# Substitutions in a minibinder against a Bacillota MPN domain protein

The binder covers a mostly helical surface of an MPN domain-containing protein from Bacillota, where charged side chains surround a hydrophobic patch beside exposed loop backbone.

Target sequence: MPEDAVKFFSYLALLDQEHFDTVFLNTKNEVLGKKNIFKGSLDACVAHPREIFKEAFRMSAASIICAHNHPSGDPHPSKEDIIVGKRLHEVGRLMGVELLDFIVIGHNGRYFSFKEKEIFERRM

Starting binder: SKLERVARKFEKLAQRVVRIVKRLKRRANNSDLSEAKKARIRAKADRKADQILDKILRGLDAIINLPPTEAKRRAERTFQRARRIMRQIFAGL

Predicted structure:
């Protein structure tokens, strides 16, 4: 459920710098681990899938959820956020590690879930 | 097709890397080497695994945004076959 993932990542709302975190899940959707992938502005060149999928393979993860915060408090995804999220979703499909959701965390409980907004189904 | 040939090259490279990683792991596990030397051998295996994963992911990045042709779909299927190989590589670490 997106609400459970949002709650898990709510600590990101407190950060004054952009973070990109990934949680790794087994086939029962139990958490195997969590990793901060990088700090700083998200763009297509910086958000290289290698770091995410390397950890996924090491943990034998079946799926992942990615989360990213906006220190401004506005969870509306940038064009770069959309590009990165769709790219990770497609690479995950091909590599057999499903991206269940890509969540942007804002302030005051606000968030944007790519799954809820059907971003992965939209043509790039 | 050119796309499929590139994907097959990465698959074959991954197969070679799994053999290299297994050899390095056996050396580190069955040797009377110091723990420092064993750690260096394991780090080499980690670097080989990271290098091939990076090449495969860069290859996927190169084709994901191309128009949906049959050649593209066949190349994607070849990369999908490589996923079992990738799990073998990292499980050997």

The 93-residue binder meets this surface with its second and third helices. All structures and effects on binding here come from computation, not experiment. Each mutant is compared with the parent sequence, meaning the leading design at that point.

## Phe79→Tyr

Binder Phe79, in helix 3, makes no steady target contact. Bottom line: improved predicted binding, so Tyr79 joins the parent sequence. It only grazes target Leu94 and Met95, which hardly explains the gain.

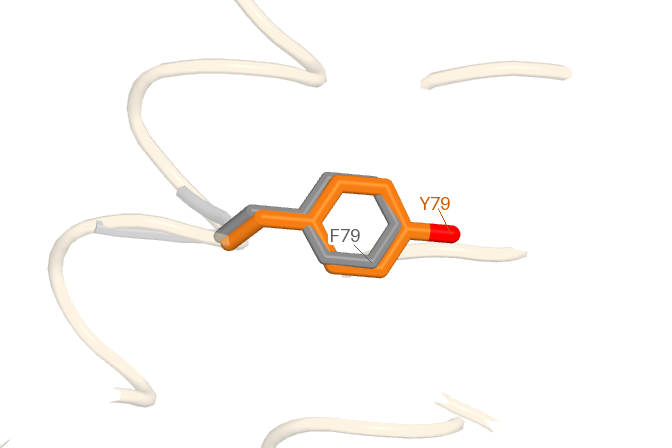
Phe79→Tyr, with the old side chain gray and the new one orange; target residues, blue in close-ups, are too distant to draw here. Dashes in these pictures mark polar contacts in a single prediction; a bond that most other predictions lack is treated as absent in the text.

## Leu53→Gln/Tyr79→Val/Arg87→Tyr

Binder Leu53, in helix 2, rests against target Lys54 and Phe57, and Tyr79 grazes the hydrophobic patch. Binder Arg87, in helix 3, lies on target Phe57 and hydrogen-bonds to the target backbone at Ala61 and Gly96. The predicted effect on binding is strongly unfavorable, and the parent stays. No reliable binding mode emerges, possibly because both sides of target Phe57 are disturbed at once.

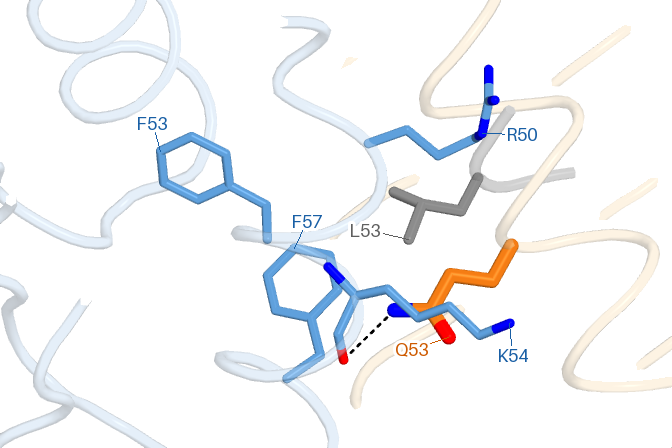
Leu53→Gln with target Arg50, Phe53, Lys54 and Phe57.

## Asp54→Asn/Asp61→Ala/Phe90→Leu

In helix 2, binder Asp54 forms a salt bridge with target Arg50, and Asp61 brushes target Arg87. Binder Phe90, in helix 3, covers target Phe57 and Arg58. With these substitutions, the binder's hold is predicted to loosen greatly, so they are dropped. Asn54 still touches target Arg50 and hydrogen-bonds to target Lys54, but Ala61 and Leu90 lack steady contacts. Lost charge pairing and packing may both contribute.

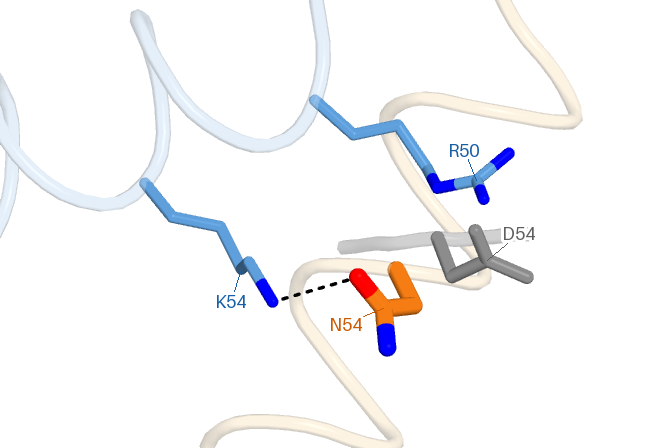
Asp54→Asn with target Arg50 and Lys54.

## Tyr79→Trp

Binder Tyr79 lightly touches target Leu94 and Met95. With tryptophan, the modelled complex seems more loosely bound, and tyrosine stays. Trp79 has no steady target contact, so its larger ring apparently adds nothing useful.

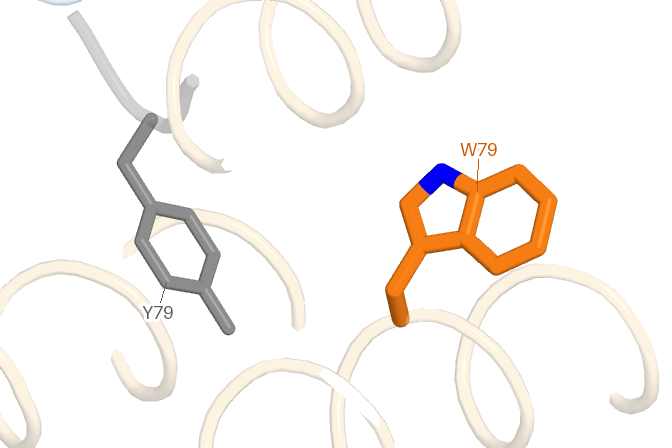
Tyr79→Trp, with the old binder overlaid on the new pose and no target residue close enough to draw.

## Asp50→Ser/Leu57→Pro/Leu93→Asn

In helix 2, binder Asp50 pairs with target Lys54 and Arg58, and Leu57 leans on target Arg50. The binder's terminal Leu93 has no steady contact. Bottom line: much poorer predicted binding, and the parent stays. The binder shifts, Ser50 and Pro57 only skim target Arg58 and Arg50 respectively, and binder Asp54 loses its salt bridge. A mid-helix proline, which breaks backbone hydrogen bonding, is the obvious suspect but is not tested alone.

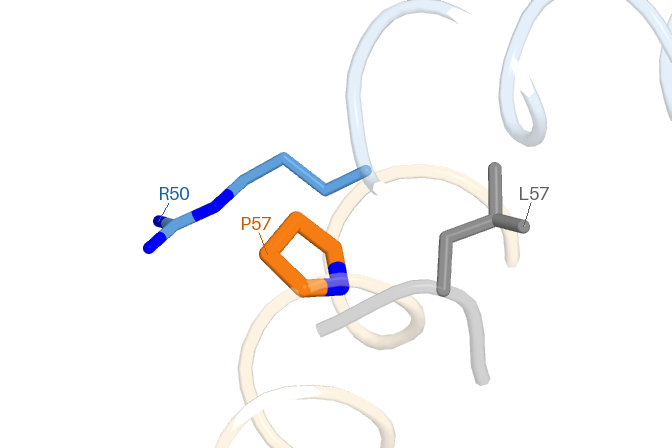
Leu57→Pro near target Arg50, with the old binder overlaid on the new pose.

## Lys55→Pro/Ile64→Asn/Tyr79→Phe

In helix 2, binder Lys55 has no steady contact and Ile64 sits against target Glu90, while Tyr79 in helix 3 grazes the patch. The computed effect on binding is strongly unfavorable, so nothing carries forward. The binder finds no dependable placement. Proline may distort helix 2, though the mutant also trades away a hydrophobic side chain and undoes the earlier gain at 79.

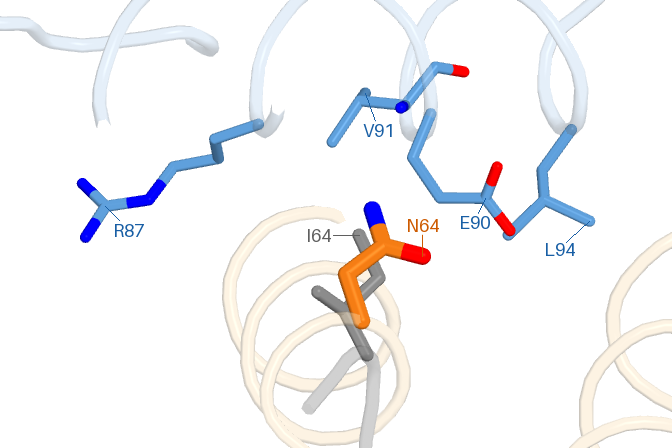
Ile64→Asn, overlaid on the earlier pose, with target Arg87, Glu90, Val91 and Leu94.

## Arg87→Asn

Binder Arg87 reaches across target Phe57 to the backbone of Ala61 and Gly96. Provided asparagine replaces it, the predicted hold loosens, so arginine stays. Asn87 makes no steady contact. It can donate hydrogen bonds but is probably too short to reach these partners.

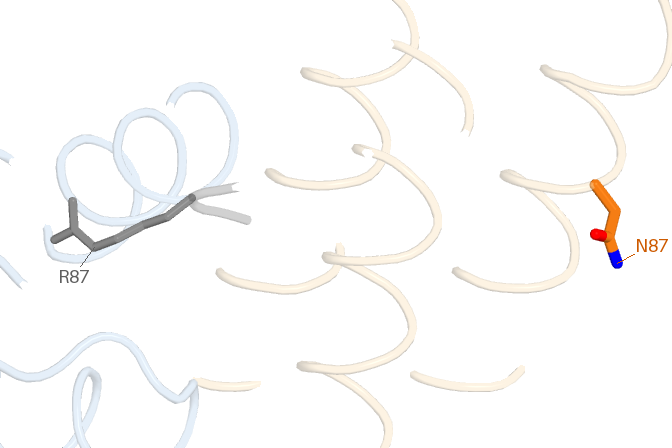
Arg87→Asn, with the old binder overlaid on the new pose and no target residue close enough to draw.

## Asp54→Glu/Arg87→Leu

Binder Asp54 pairs with target Arg50, and binder Arg87 bonds to the target's loop backbone. With both replaced, the modelled complex seems far more loosely bound, and the parent stays. No trustworthy arrangement is found. Glutamate keeps the charge, whereas leucine's side chain cannot hydrogen-bond, but this pair cannot apportion blame.

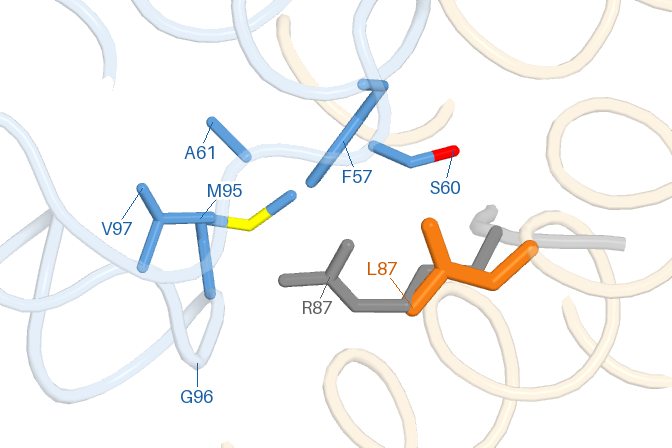
Arg87→Leu with target Phe57, Ser60, Ala61, Met95, Gly96 and Val97.

## Arg87→Leu

Here binder Arg87, with its contacts to target Phe57 and the loop backbone, changes alone. Bottom line: much poorer predicted binding, so arginine stays. Leu87 has no steady contact. Binder Arg83 now touches target Phe57 and bonds to the backbone of target Met95, evidently without compensating. This substitution could therefore account for the previous result by itself.

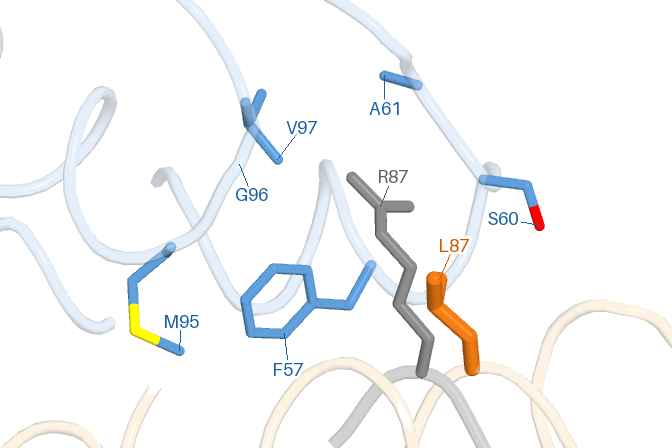
Arg87→Leu alone, with target Phe57, Ser60, Ala61, Met95, Gly96 and Val97.

## Asp54→His/Glu76→Lys/Leu93→Glu

Binder Asp54 pairs with target Arg50, and Leu93 has no steady partner. Binder Glu76, in helix 3, touches target Leu94 near the like-charged target Glu90. The predicted effect on binding is strongly unfavorable, and all are discarded. No credible binding mode appears. Lysine might suit target Glu90 but could repel target Arg93, and histidine gives up the negative charge at 54.

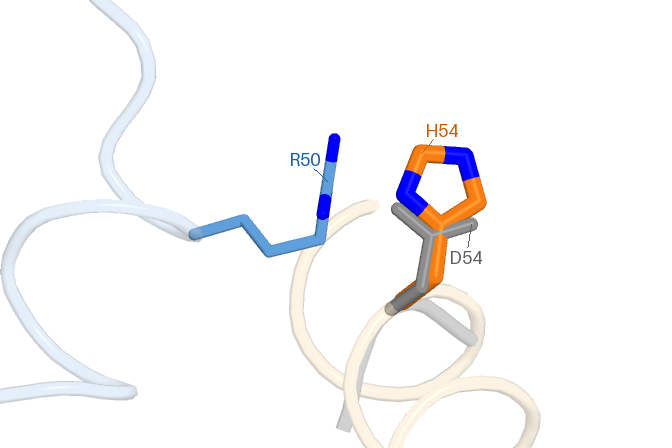
Asp54→His, overlaid on the earlier pose, with target Arg50.

## Leu93→Val

Binder Leu93 ends the chain without a steady target contact. With valine there, the hold is expected to loosen, so leucine stays. Val93 has no steady contact either, and binder Asp50 loses its salt bridge to target Lys54. The contacts do not explain how one change leads to the other.

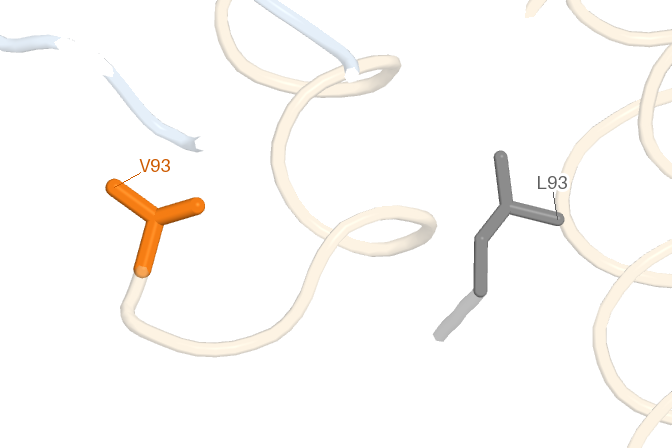
Leu93→Val, with the old binder overlaid on the new pose and no target residue close enough to draw.

## Asp54→Ser/Arg83→Gly

Binder Asp54 pairs with target Arg50, and Arg83, in helix 3, lies against target Met95. With this pair, the modelled complex seems more tightly bound, and both enter the parent sequence. Ser54 hydrogen-bonds to target Lys54, while Gly83 just brushes target Phe57 and Met95. Smaller residues may let the helices settle better, though neither substitution is isolated.

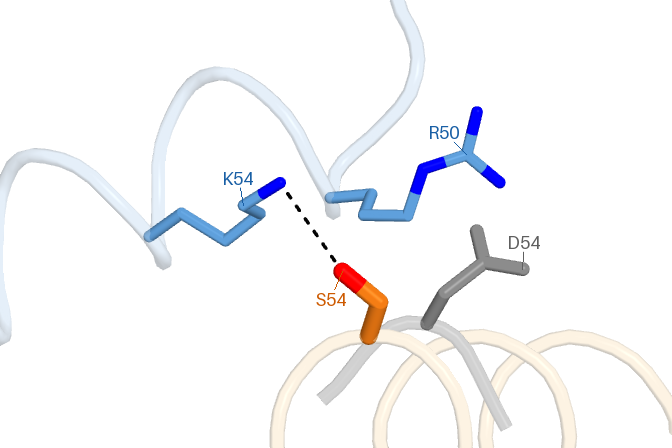
Asp54→Ser with target Arg50 and Lys54.

## Leu57→Met/Asp61→Gly/Met86→Lys

Binder Leu57 now contacts target Arg50, Phe53 and Met95, and Asp61 forms a salt bridge with target Arg87. Binder Met86, in helix 3, rests on target Phe57. Bottom line: much poorer predicted binding, and the parent stays. The complex has no convincing arrangement. Removing a salt bridge and placing a charge against the hydrophobic patch are both plausible causes.

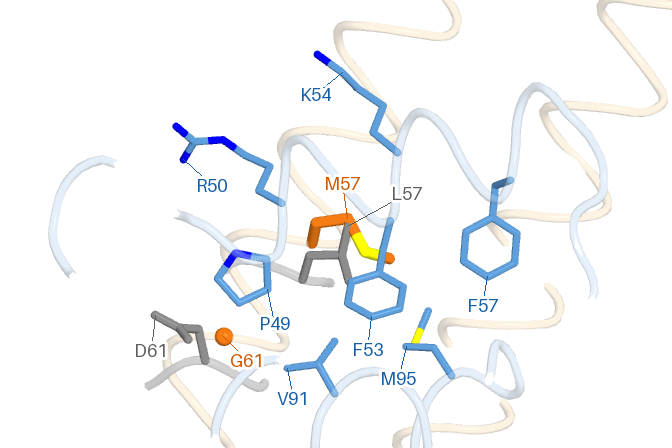
Leu57→Met and Asp61→Gly with target Pro49, Arg50, Phe53, Lys54, Phe57, Val91 and Met95.

## Ala49→Gly/Asp50→Ser/Asn65→Gly

Binder Ala49, in helix 2, has no steady contact, and Asp50 pairs with target Lys54 and Arg58. Binder Asn65, in the following loop, grazes target Arg87 and Met124. The predicted effect on binding is favorable, and all three join the parent sequence.

Neither glycine makes steady contact, but Ser50 touches target Arg50 and hydrogen-bonds to target Lys54. Binder Asp46 gains a salt bridge to that lysine, and binder Leu53 reaches target Arg50. Helix 2 seems to be better seated, with the credit shared.

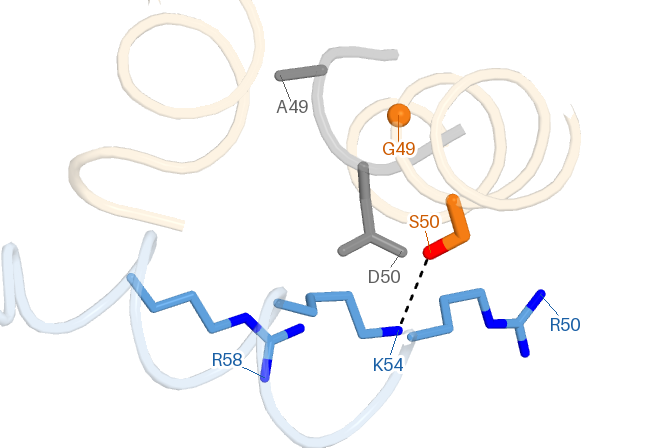
Asp50→Ser and Ala49→Gly with target Arg50, Lys54 and Arg58.

## Leu57→Ile/Gln80→Met

Binder Leu57 lies against target Pro49 and Arg50, and Gln80, in helix 3, against target Leu94. With both substituted, the predicted hold stays about the same, and the parent is kept. Ile57 retains the proline contact and Met80 the leucine contact, which suggests similar packing.

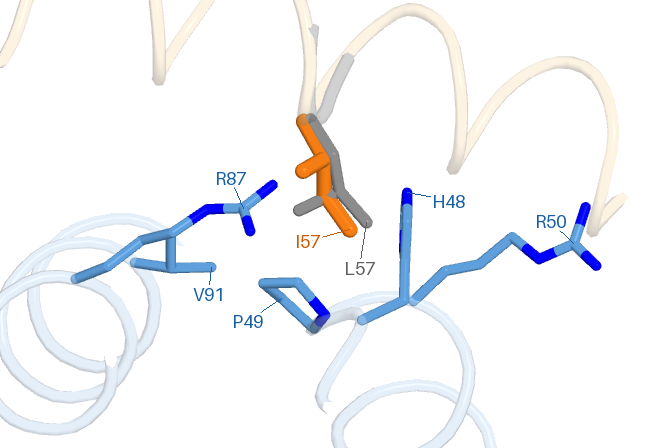
Leu57→Ile with target His48, Pro49, Arg50, Arg87 and Val91.

## Ile64→Trp/Arg87→Val

Binder Ile64 touches target Glu90, and binder Arg87 still bonds to the loop backbone beyond target Phe57. The modelled complex seems about as tightly bound with this pair, so the parent stays. Val87 keeps only the Phe57 contact. Trp64 spreads over target Lys86, Arg87, Glu90 and Met124, and binder Leu57 and Leu60 reach target Val91. The added packing may offset the lost hydrogen bonds.

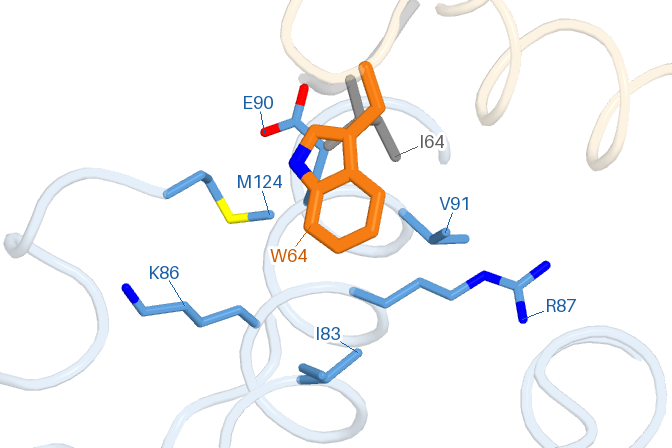
Ile64→Trp with target Ile83, Lys86, Arg87, Glu90, Val91 and Met124.

## Leu57→Arg

Binder Leu57 rests on target Pro49 and Arg50. Bottom line: poorer predicted binding, so leucine stays. Arg57 keeps those contacts and adds target His48, while the backbone of binder Leu93 bonds to target Arg58. A positive charge beside target Arg50 probably costs more than these additions repay.

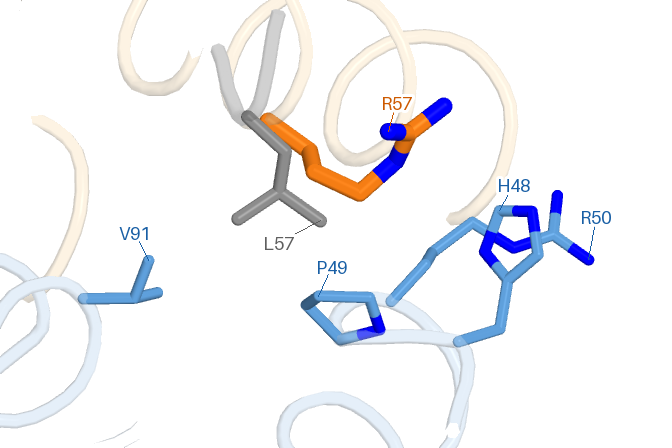
Leu57→Arg with target His48, Pro49, Arg50 and Val91.

## Asp46→Val/Ala91→Ser

Binder Asp46, in helix 2, pairs with target Lys54 and Arg58, and Ala91, in the tail, skims target Phe57. The predicted effect on binding is essentially null, and the parent is kept. Val46 grazes target Arg58, and Ser91 grazes target Ser60. Binder Ser50 and Ser54 lose their hydrogen bonds, but Leu57 gains target Phe53 and Met95, perhaps exchanging polar contacts for comparable hydrophobic ones.

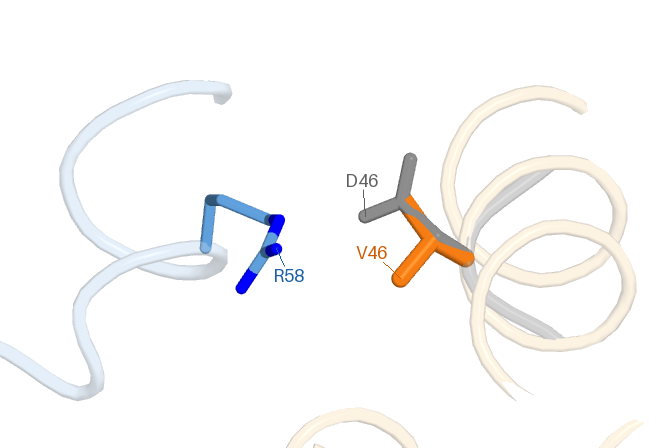
Asp46→Val near target Arg58, with the old binder overlaid on the new pose.

## Ser54→Val/Phe90→Leu

Binder Ser54 now hydrogen-bonds to target Arg50, and Phe90 covers target Lys54, Phe57 and Arg58. With this pair, the predicted hold is about unchanged, and the parent stays. Val54 leans on target Arg50, and Leu90 keeps target Lys54 and Phe57. New backbone hydrogen bonds from binder Gly92 and Leu93 to target Arg58 may make up the difference.

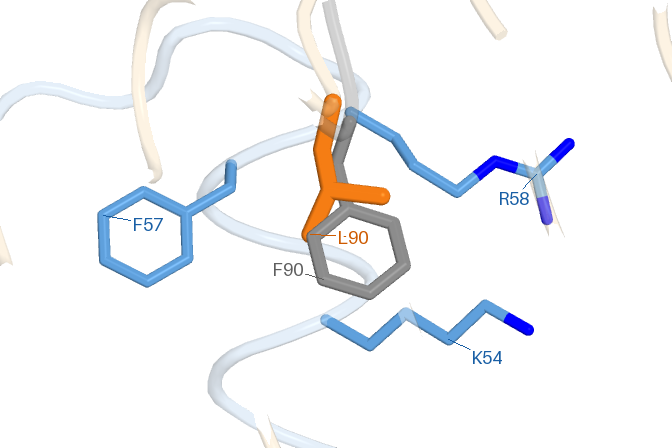
Phe90→Leu with target Lys54, Phe57 and Arg58.

## The final design and what this surface wants

The best design carries Ala49→Gly/Asp50→Ser/Asp54→Ser/Asn65→Gly/Phe79→Tyr/Arg83→Gly. It is predicted to bind far better than the start, with a confidently modelled interface.

Final binder: SKLERVARKFEKLAQRVVRIVKRLKRRANNSDLSEAKKARIRAKADRKGSQILSKILRGLDAIIGLPPTEAKRRAERTYQRAGRIMRQIFAGL

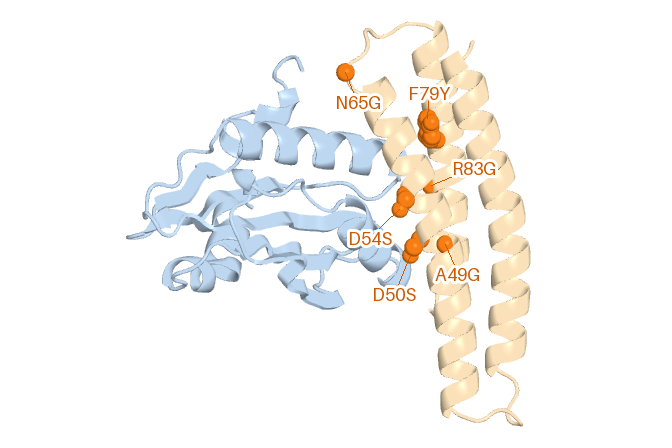
The final complex, target pale blue and binder pale orange, with side chains that differ from the start as orange spheres.

The predictions favor hydrophobic cover for the target's patch: binder Leu53, Met86 and Phe90 around target Phe57, and binder Ile56 and Leu60 at target Met95, with Leu60 also on Leu94. Binder position 57 suits leucine or isoleucine. Arginine is preferred at binder position 87, where it reaches the target's loop backbone; only valine, accompanied by Trp64, breaks even. Tyrosine is favored at 79 for unclear reasons.

Around the edge, binder Asp46 pairs with target Lys54 and Arg58, Asp61 with target Arg87, and Glu76 with target Arg93. Not every basic residue needs an acidic partner, however: serines at binder positions 50 and 54 feature in the improved combinations.

The predictions argue against arginine at binder position 57, asparagine or leucine at 87, tryptophan at 79 and valine at 93. Prolines in helix 2, lysine at 76 or 86, and loss of Asp61 also look risky, though they appear only in combined mutants.